# Side-chain choices in a minibinder against a phenylacetic acid degradation protein

Target, a phenylacetic acid degradation protein from Eubacteriales: MYNDLKSAIEFFKNDKFAASTGVEILSVETGRAVCALEISQGHVNSDGFVQGGVIFTLADSAFAVAANLGTADDCCVVTTQSNINFLSPAASGRLVAEAVCVRDGHSVSVYKVTVSDETNNPIAFATFTGYKVKK

Starting binder, 74 residues: SLDPVSPEEVARALREAKSASEAYEAARRYAERNPRAAHEALEAFLRENGPNFSRSGLILLRAMGSYIEQVYLS

This is the structural model for those sequences.
């Protein structure tokens, strides 16, 4: 699938939803990825806070980038479970998502993802379970 | 294509940054025009200011440094 940041960026250009949301891939390594998103008016709800779906899309992207590093071309990791807790509202600025592997097994991987703002206010905490499949 | 930029202009922009967001944006602004200068200036900024930043600010800035290195310098 991809083995480094440059090829990950090229591969995920085809994730039109994440790209249109504004997710940027900043780093990837074995068991870890960092993504970021600059908040815009298209992201906020009627109260001026970032929509939870935007925060989830950012977290999901960080998980997918990390979990698919080094997978064979005929394989991928699909999400089978996710849980997200929205810890504080966000309204402006830049969000940072860090995905970190908790366990990478034969068929299943588990990741945690933290989303925070630039001053380390916790915005969300998520878990993702990925299942390894052949395409 | 892109206007040239001196290493000194890049270094000044990073030294003048007052937050992780400003440092990120300054490094990103110059990343394509002079990636080596942007990478070096960001590393210097992190050495001088890193103890004063939050964990997420450090994650953001270190990730930008790695991005410049891997996308533009490798």
């Amino acid at each position: 699938m991809y083995n480094d940041l440059k090829s990950a960026i090229e591969f995920f250009k085809n994730d039109k939803f994440a790209a249109s949301t504004g997710v940027e891939i900043l780093s990837v390594e074995t068991g870890r990825a960092v993504c970021a998103l600059e908040i815009s008016q298209g992201h906020v709800n009627s109260d001026g806070f970032v929509q939870g779906g935007v925060i989830f899309t950012l977290a999901d992207s960080a998980f997918a980038v990390a979990a698919n590093l080094g997978t064979a071309d005929d394989c991928c990791v699909v999400t089978t479970q996710s849980n997200i807790n929205f810890l504080s509202p966000a309204a402006s600025g830049r969000l940072v998502a860090e995905a970190v592997c908790v366990r990478d097994g034969h068929s299943v991987s588990v990741y945690k993802v933290t989303v925070s703002d630039e001053t380390n206010n916790p915005i969300a905490f998520a878990t993702f379970t990925g299942y390894k499949v052949k395409k | 294509s892109l206007d040239p930029v001196s290493p000194e202009e890049v270094a000044r922009a990073l030294r003048e940054a007052k937050s992780a967001s400003e440092a990120y944006e300054a490094a990103r602004r110059y990343a394509e025009r002079n990636p080596r200068a942007a990478h070096e200036a960001l590393e210097a900024f992190l050495r001088e200011n890193g103890p004063n930043f939050s964990r997420s600010g450090l994650i953001l800035l270190r990730a930008m440094g790695s991005y410049i290195e891997q996308v533009y310098l490798s």

The site lay mostly on the target's strands, where hydrophobic Leu26, Val34 and Val96 sat alongside charged Glu24, Glu38, Arg94 and Glu98. It also included the target's Asp117 to Asn120 loop and its helical residues Leu5 and Ile9. The binder faced this surface with helices 2 and 4 and the loop leading into helix 4.

Every structure and outcome here was computed, and nothing was measured. Each mutant was made from the running best and compared with it.

## 1. Gln70Tyr

Gln70Tyr ranked far lower than the starting design. Gln70, on binder helix 4, had rested against target Leu5, and with tyrosine the binder could not be placed reliably. An aromatic ring can pack well against leucine, but this one may have been too bulky or rigid for the space.

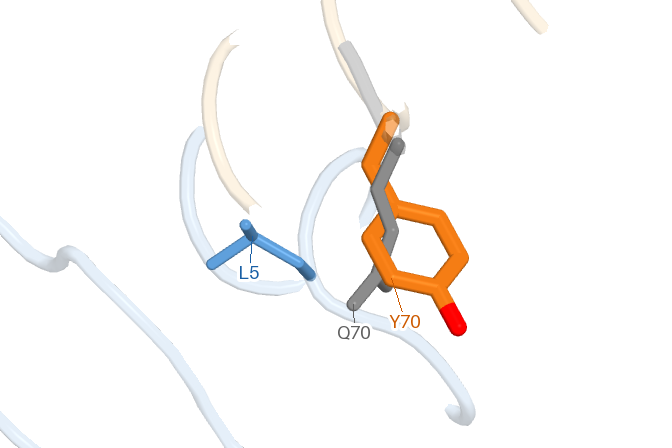
Gln70Tyr beside target Leu5, with the old side chain gray, the new one orange and the target blue. Here and below, any dashes link polar atoms that lie close in one sampled model; a bond that most other predictions lack is treated as absent in the text.

## 2. Glu25Phe

Glu25Phe was predicted to be very harmful. Glu25, on binder helix 2, had formed a salt bridge with target Arg94. Phenylalanine removed the charge and added bulk, and no dependable complex emerged.

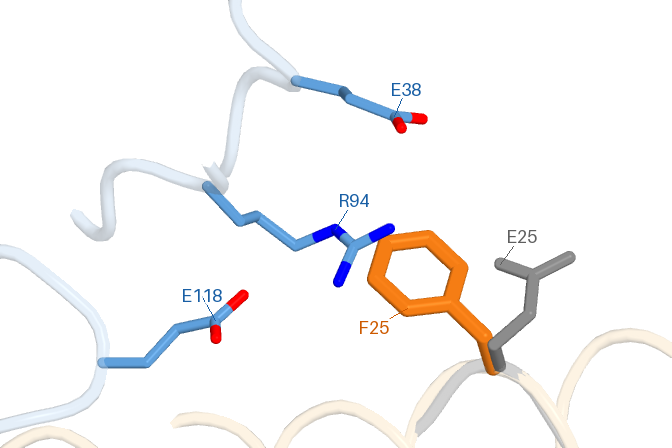
Glu25Phe overlaid on the earlier pose, with target Glu38, Arg94 and Glu118.

## 3. Glu25Gln

Glu25Gln ranked lower, and its docking was uncertain. Glutamine has nearly the shape of glutamate but cannot form a salt bridge with target Arg94, which suggested that the charge itself mattered.

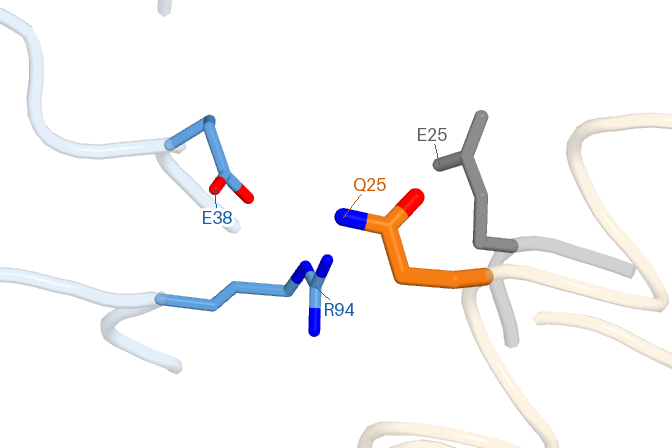
Glu25Gln near target Glu38 and Arg94.

## 4. Tyr24Leu

The replacement Tyr24Leu was predicted to be harmful. On binder helix 2, the tyrosine had hydrogen-bonded to target Glu24 and lain against target Leu26 and Arg94. Leucine gave no trustworthy placement, probably because it supplied neither the hydroxyl nor the broad ring.

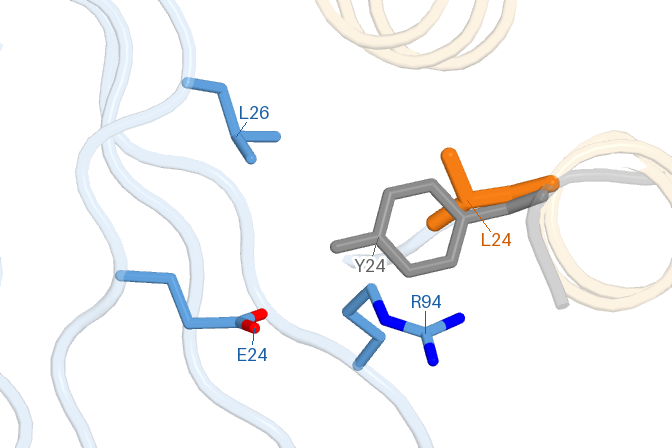
Tyr24Leu with target Glu24, Leu26 and Arg94.

## 5. Glu25Tyr/Met64Leu

Glu25Tyr/Met64Leu ranked much lower, with no settled binding mode. Tyrosine removed the acid that had paired with target Arg94, while Met64, on binder helix 4, had only grazed target Leu26. Mutants 2 and 3 made position 25 the likelier cause, although Met64Leu was never tested alone.

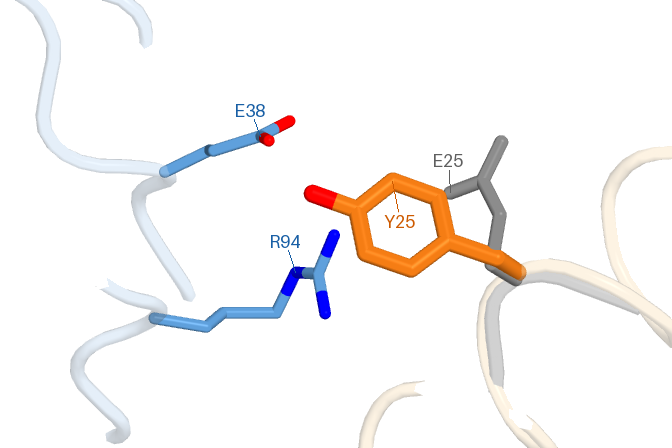
Glu25Tyr overlaid on the earlier pose, beside target Glu38 and Arg94.

## 6. Ser66Asn

Ser66Asn ranked higher and became the running best. Ser66, on binder helix 4, had made no lasting target contact, whereas asparagine hydrogen-bonded to the backbone of target Leu26. Its longer side chain apparently reached a strand that serine could not.

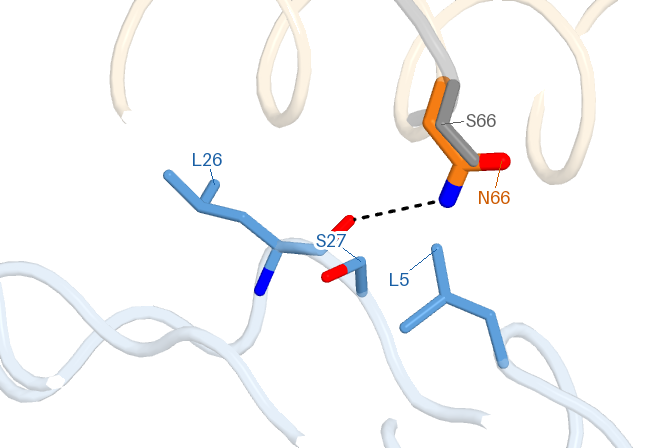
Ser66Asn with target Leu5, Leu26 and Ser27.

## 7. Leu60Gln

With Leu60Gln, the design was predicted to bind far more weakly. Leu60, on binder helix 4, had nestled against target Arg94 and Val96. Glutamine left the complex poorly defined, plausibly because a polar amide is costly to bury against hydrocarbon.

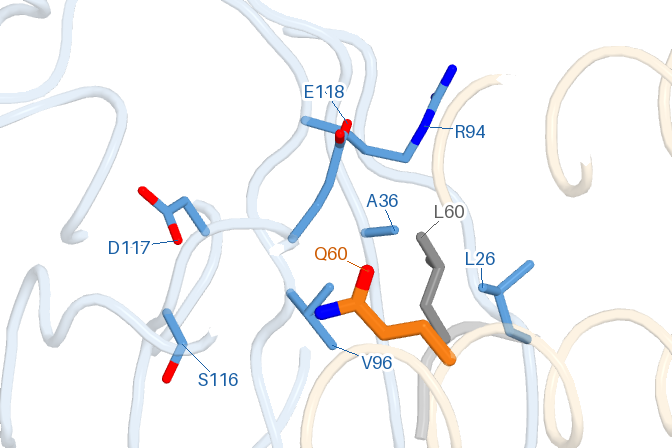
Leu60Gln overlaid on the earlier pose, among target residues including Leu26, Arg94 and Val96.

## 8. Ser21Phe

Ser21Phe ranked far below the running best. Ser21, on binder helix 2, had hydrogen-bonded to target Glu118, and the mutant found no convincing fit. Phenylalanine could not make that bond and may also have crowded this polar corner.

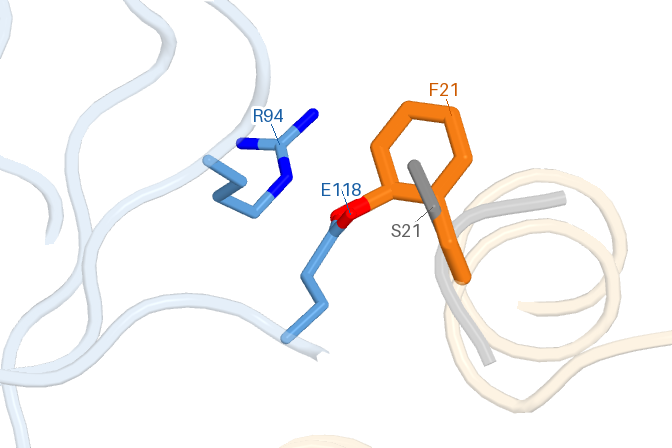
Ser21Phe beside target Arg94 and Glu118.

## 9. Leu60Ala

Leu60Ala was predicted to be strongly harmful, leaving the binder's position unresolved. Alanine was nonpolar but probably too short to reach target Arg94 and Val96 as leucine had. Together with mutant 7, this pointed to a need for both size and hydrophobicity.

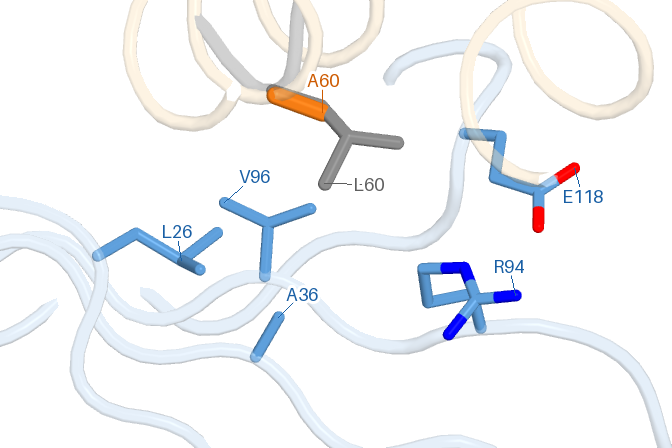
Leu60Ala overlaid on the earlier pose, near target residues including Ala36, Arg94 and Val96.

## 10. Arg28Lys/Ser56Met

The pair Arg28Lys/Ser56Met ranked lower and could not be docked with confidence. Arg28, on binder helix 2, had formed a salt bridge with target Glu24. Ser56, on binder helix 4, had hydrogen-bonded to the backbone of target Asp117 and Asn120. Lysine kept the charge with a different geometry and methionine lacked the hydroxyl, so either could have been responsible.

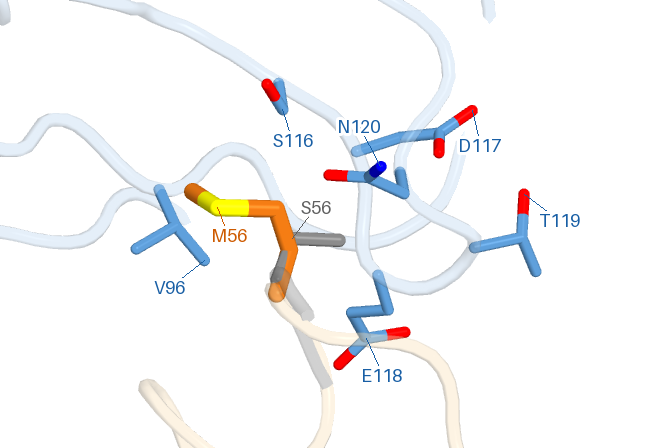
Ser56Met with target Val96 and Ser116 through Asn120.

## 11. Ser54Ala

Ser54Ala was predicted to bind much more tightly, and it joined Ser66Asn in the running best. In the binder loop before helix 4, serine had hydrogen-bonded to the backbone of target Glu118 and touched Thr119. Alanine gave up that bond but packed against both target Thr119 and Asn120, while the backbone of binder Ser56 gained a hydrogen bond to Asn120. A methyl group may have let the loops settle together without the cost of stripping water from a hydroxyl.

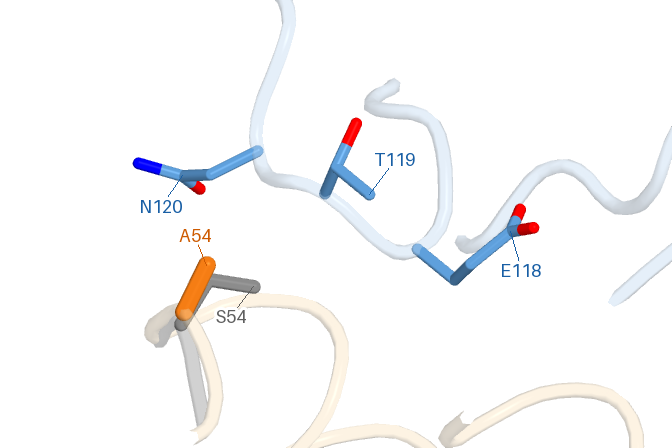
Ser54Ala beside target Glu118, Thr119 and Asn120.

## 12. Ser21Asn/Ala63Gly

Ser21Asn/Ala63Gly was predicted to be helpful, and both replacements were carried forward. Binder Ser21 had by then only leaned on target Glu118. Asparagine hydrogen-bonded to target Arg94, and the backbones of binder Ala20 and Asn21 both bonded to Glu118.

On binder helix 4, Ala63 had packed against target Leu26 and Val34, whereas glycine merely brushed Leu26. The new bonds may have outweighed the lost packing, but neither replacement was tested alone.

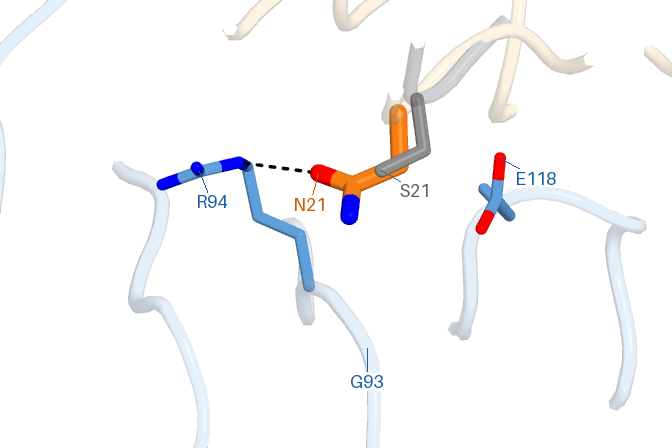
Ser21Asn with target Gly93, Arg94 and Glu118.

## 13. Ala54Ser/Ser74Asn

Ala54Ser/Ser74Asn ranked lower. The restored serine kept alanine's packing and regained its bond to the backbone of target Glu118, but binder Ala20 and Asn21 lost their backbone bonds to that residue. Binder Ser56 traded its bond to target Asp117 for new ones to Ser116 and Asn120. Binder residue 74 had no persistent contact in either form, so position 54 was the likelier cause, in line with mutant 11.

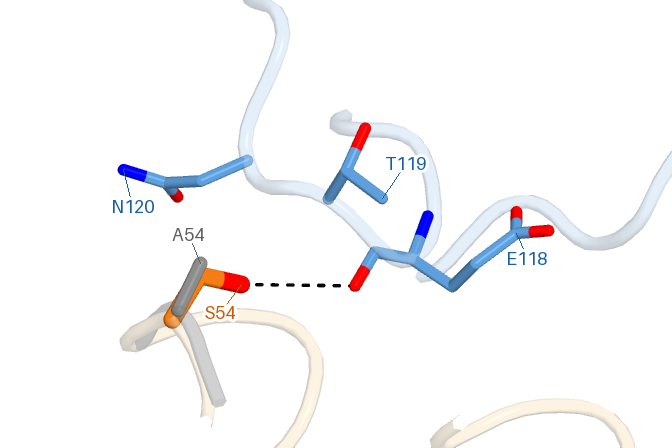
Ala54Ser beside target Glu118, Thr119 and Asn120.

## 14. Asn21Glu

The Asn21Glu mutant was predicted to bind more weakly. Glutamate turned the hydrogen bond with target Arg94 into a salt bridge, but it sat near target Glu38, and the backbone bonds from binder residues 20 and 21 to target Glu118 disappeared. Repulsion and lost bonds probably cost more than the ion pair returned.

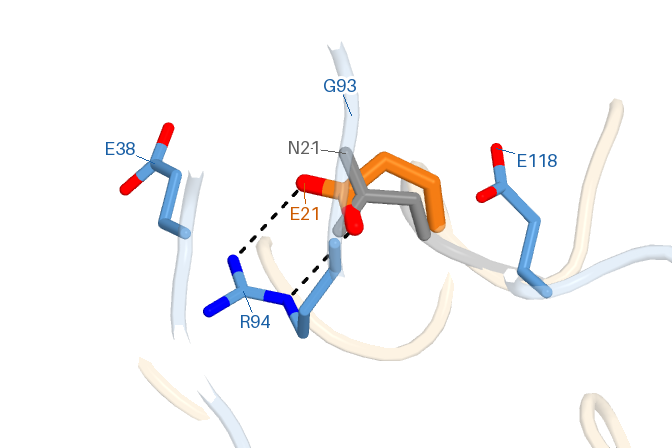
Asn21Glu with target Glu38, Gly93, Arg94 and Glu118.

## 15. Asn49Tyr

Asn49Tyr was predicted to be harmless, ranking about level with the running best, and was not kept. Neither side chain at this spot on binder helix 3 engaged the target steadily, which likely explained the indifference.

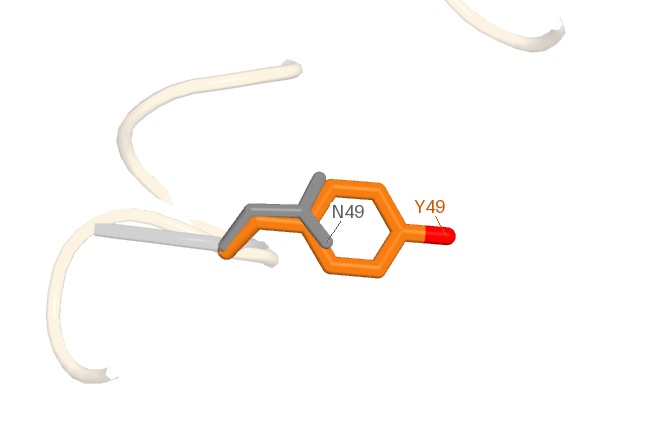
Asn49Tyr, with no target residue close enough to draw.

## 16. Ser56Gln/Leu60Val

Ser56Gln/Leu60Val ranked far lower and yielded no reliable arrangement. Binder Ser56 had bonded to the backbone of target Asp117, Glu118 and Asn120, while binder Leu60 had packed against target Arg94, Val96 and Glu118. Lengthening the first side chain or shortening the second could each have spoiled the fit.

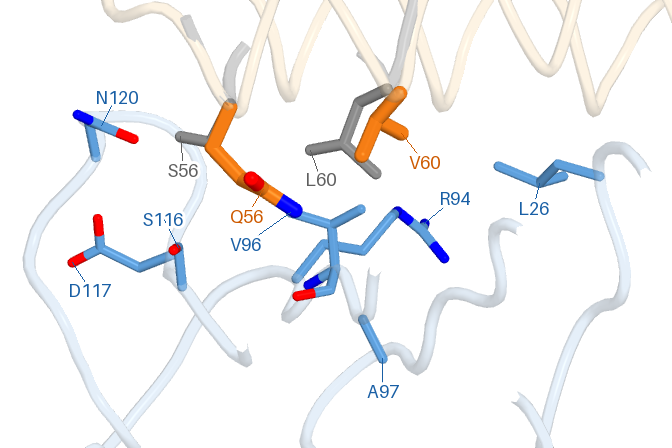
Ser56Gln/Leu60Val overlaid on the earlier pose, with target residues including Arg94, Val96, Asp117 and Asn120.

## 17. Ser56Gln

Ser56Gln alone was predicted to be very harmful. Glutamine touched target Val96, Ser116 and Asn120 and hydrogen-bonded to Asn120, but lacked serine's bonds to the loop backbone. Binder Ala20 and Asn21 also lost their backbone bonds to target Glu118, and binder Tyr67 left target Leu5. The longer side chain may have shifted the whole binder. It could have accounted for mutant 16, leaving the effect of Leu60Val unknown.

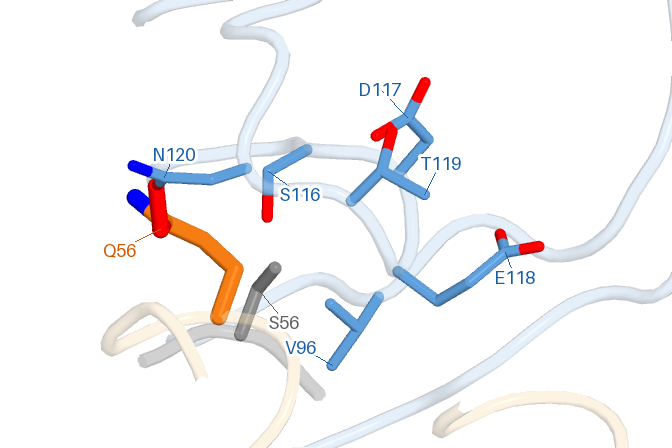
Ser56Gln with target Val96 and Ser116 through Asn120.

## The final design and what the target wanted

The overall best was mutant 12, which carried Ser21Asn/Ser54Ala/Ala63Gly/Ser66Asn. It ranked far higher than the start and had a confidently predicted interface.

Final sequence: SLDPVSPEEVARALREAKSANEAYEAARRYAERNPRAAHEALEAFLRENGPNFARSGLILLRGMGNYIEQVYLS

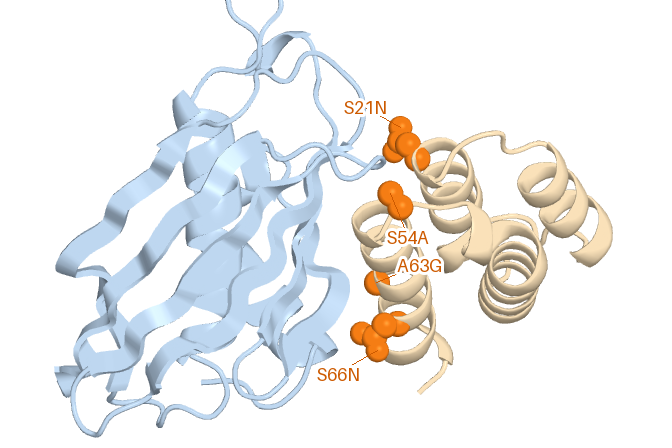
The final complex, with the target pale blue, the binder pale orange and the side chains that differ from the start as orange spheres.

At the target's Asp117 to Asn120 loop, the predictions favored small binder residues: alanine at 54 for packing and serine at 56 for bonding to the backbone. Along the strands, they favored a full-sized hydrophobic leucine at binder position 60 and an asparagine at 66 that reached the backbone of target Leu26.

On binder helix 2, they favored Tyr24 for packing and hydrogen bonding, and negatively charged Glu25 opposite target Arg94. A neutral polar residue suited binder position 21, although asparagine's advantage over serine was seen only alongside Gly63. Binder Arg28 and Arg55 paired with target Glu24 and Glu98, and binder Ile59 and Tyr67 covered hydrophobic surface, but none of these was varied alone.

The predictions disfavored aromatic replacements at binder positions 21, 25 and 70, loss of the charge at 25, an acid at 21, a longer side chain at 56, and a polar or very small one at 60. A new hydrogen bond or salt bridge did not ensure a higher rank when neighboring bonds were lost with it.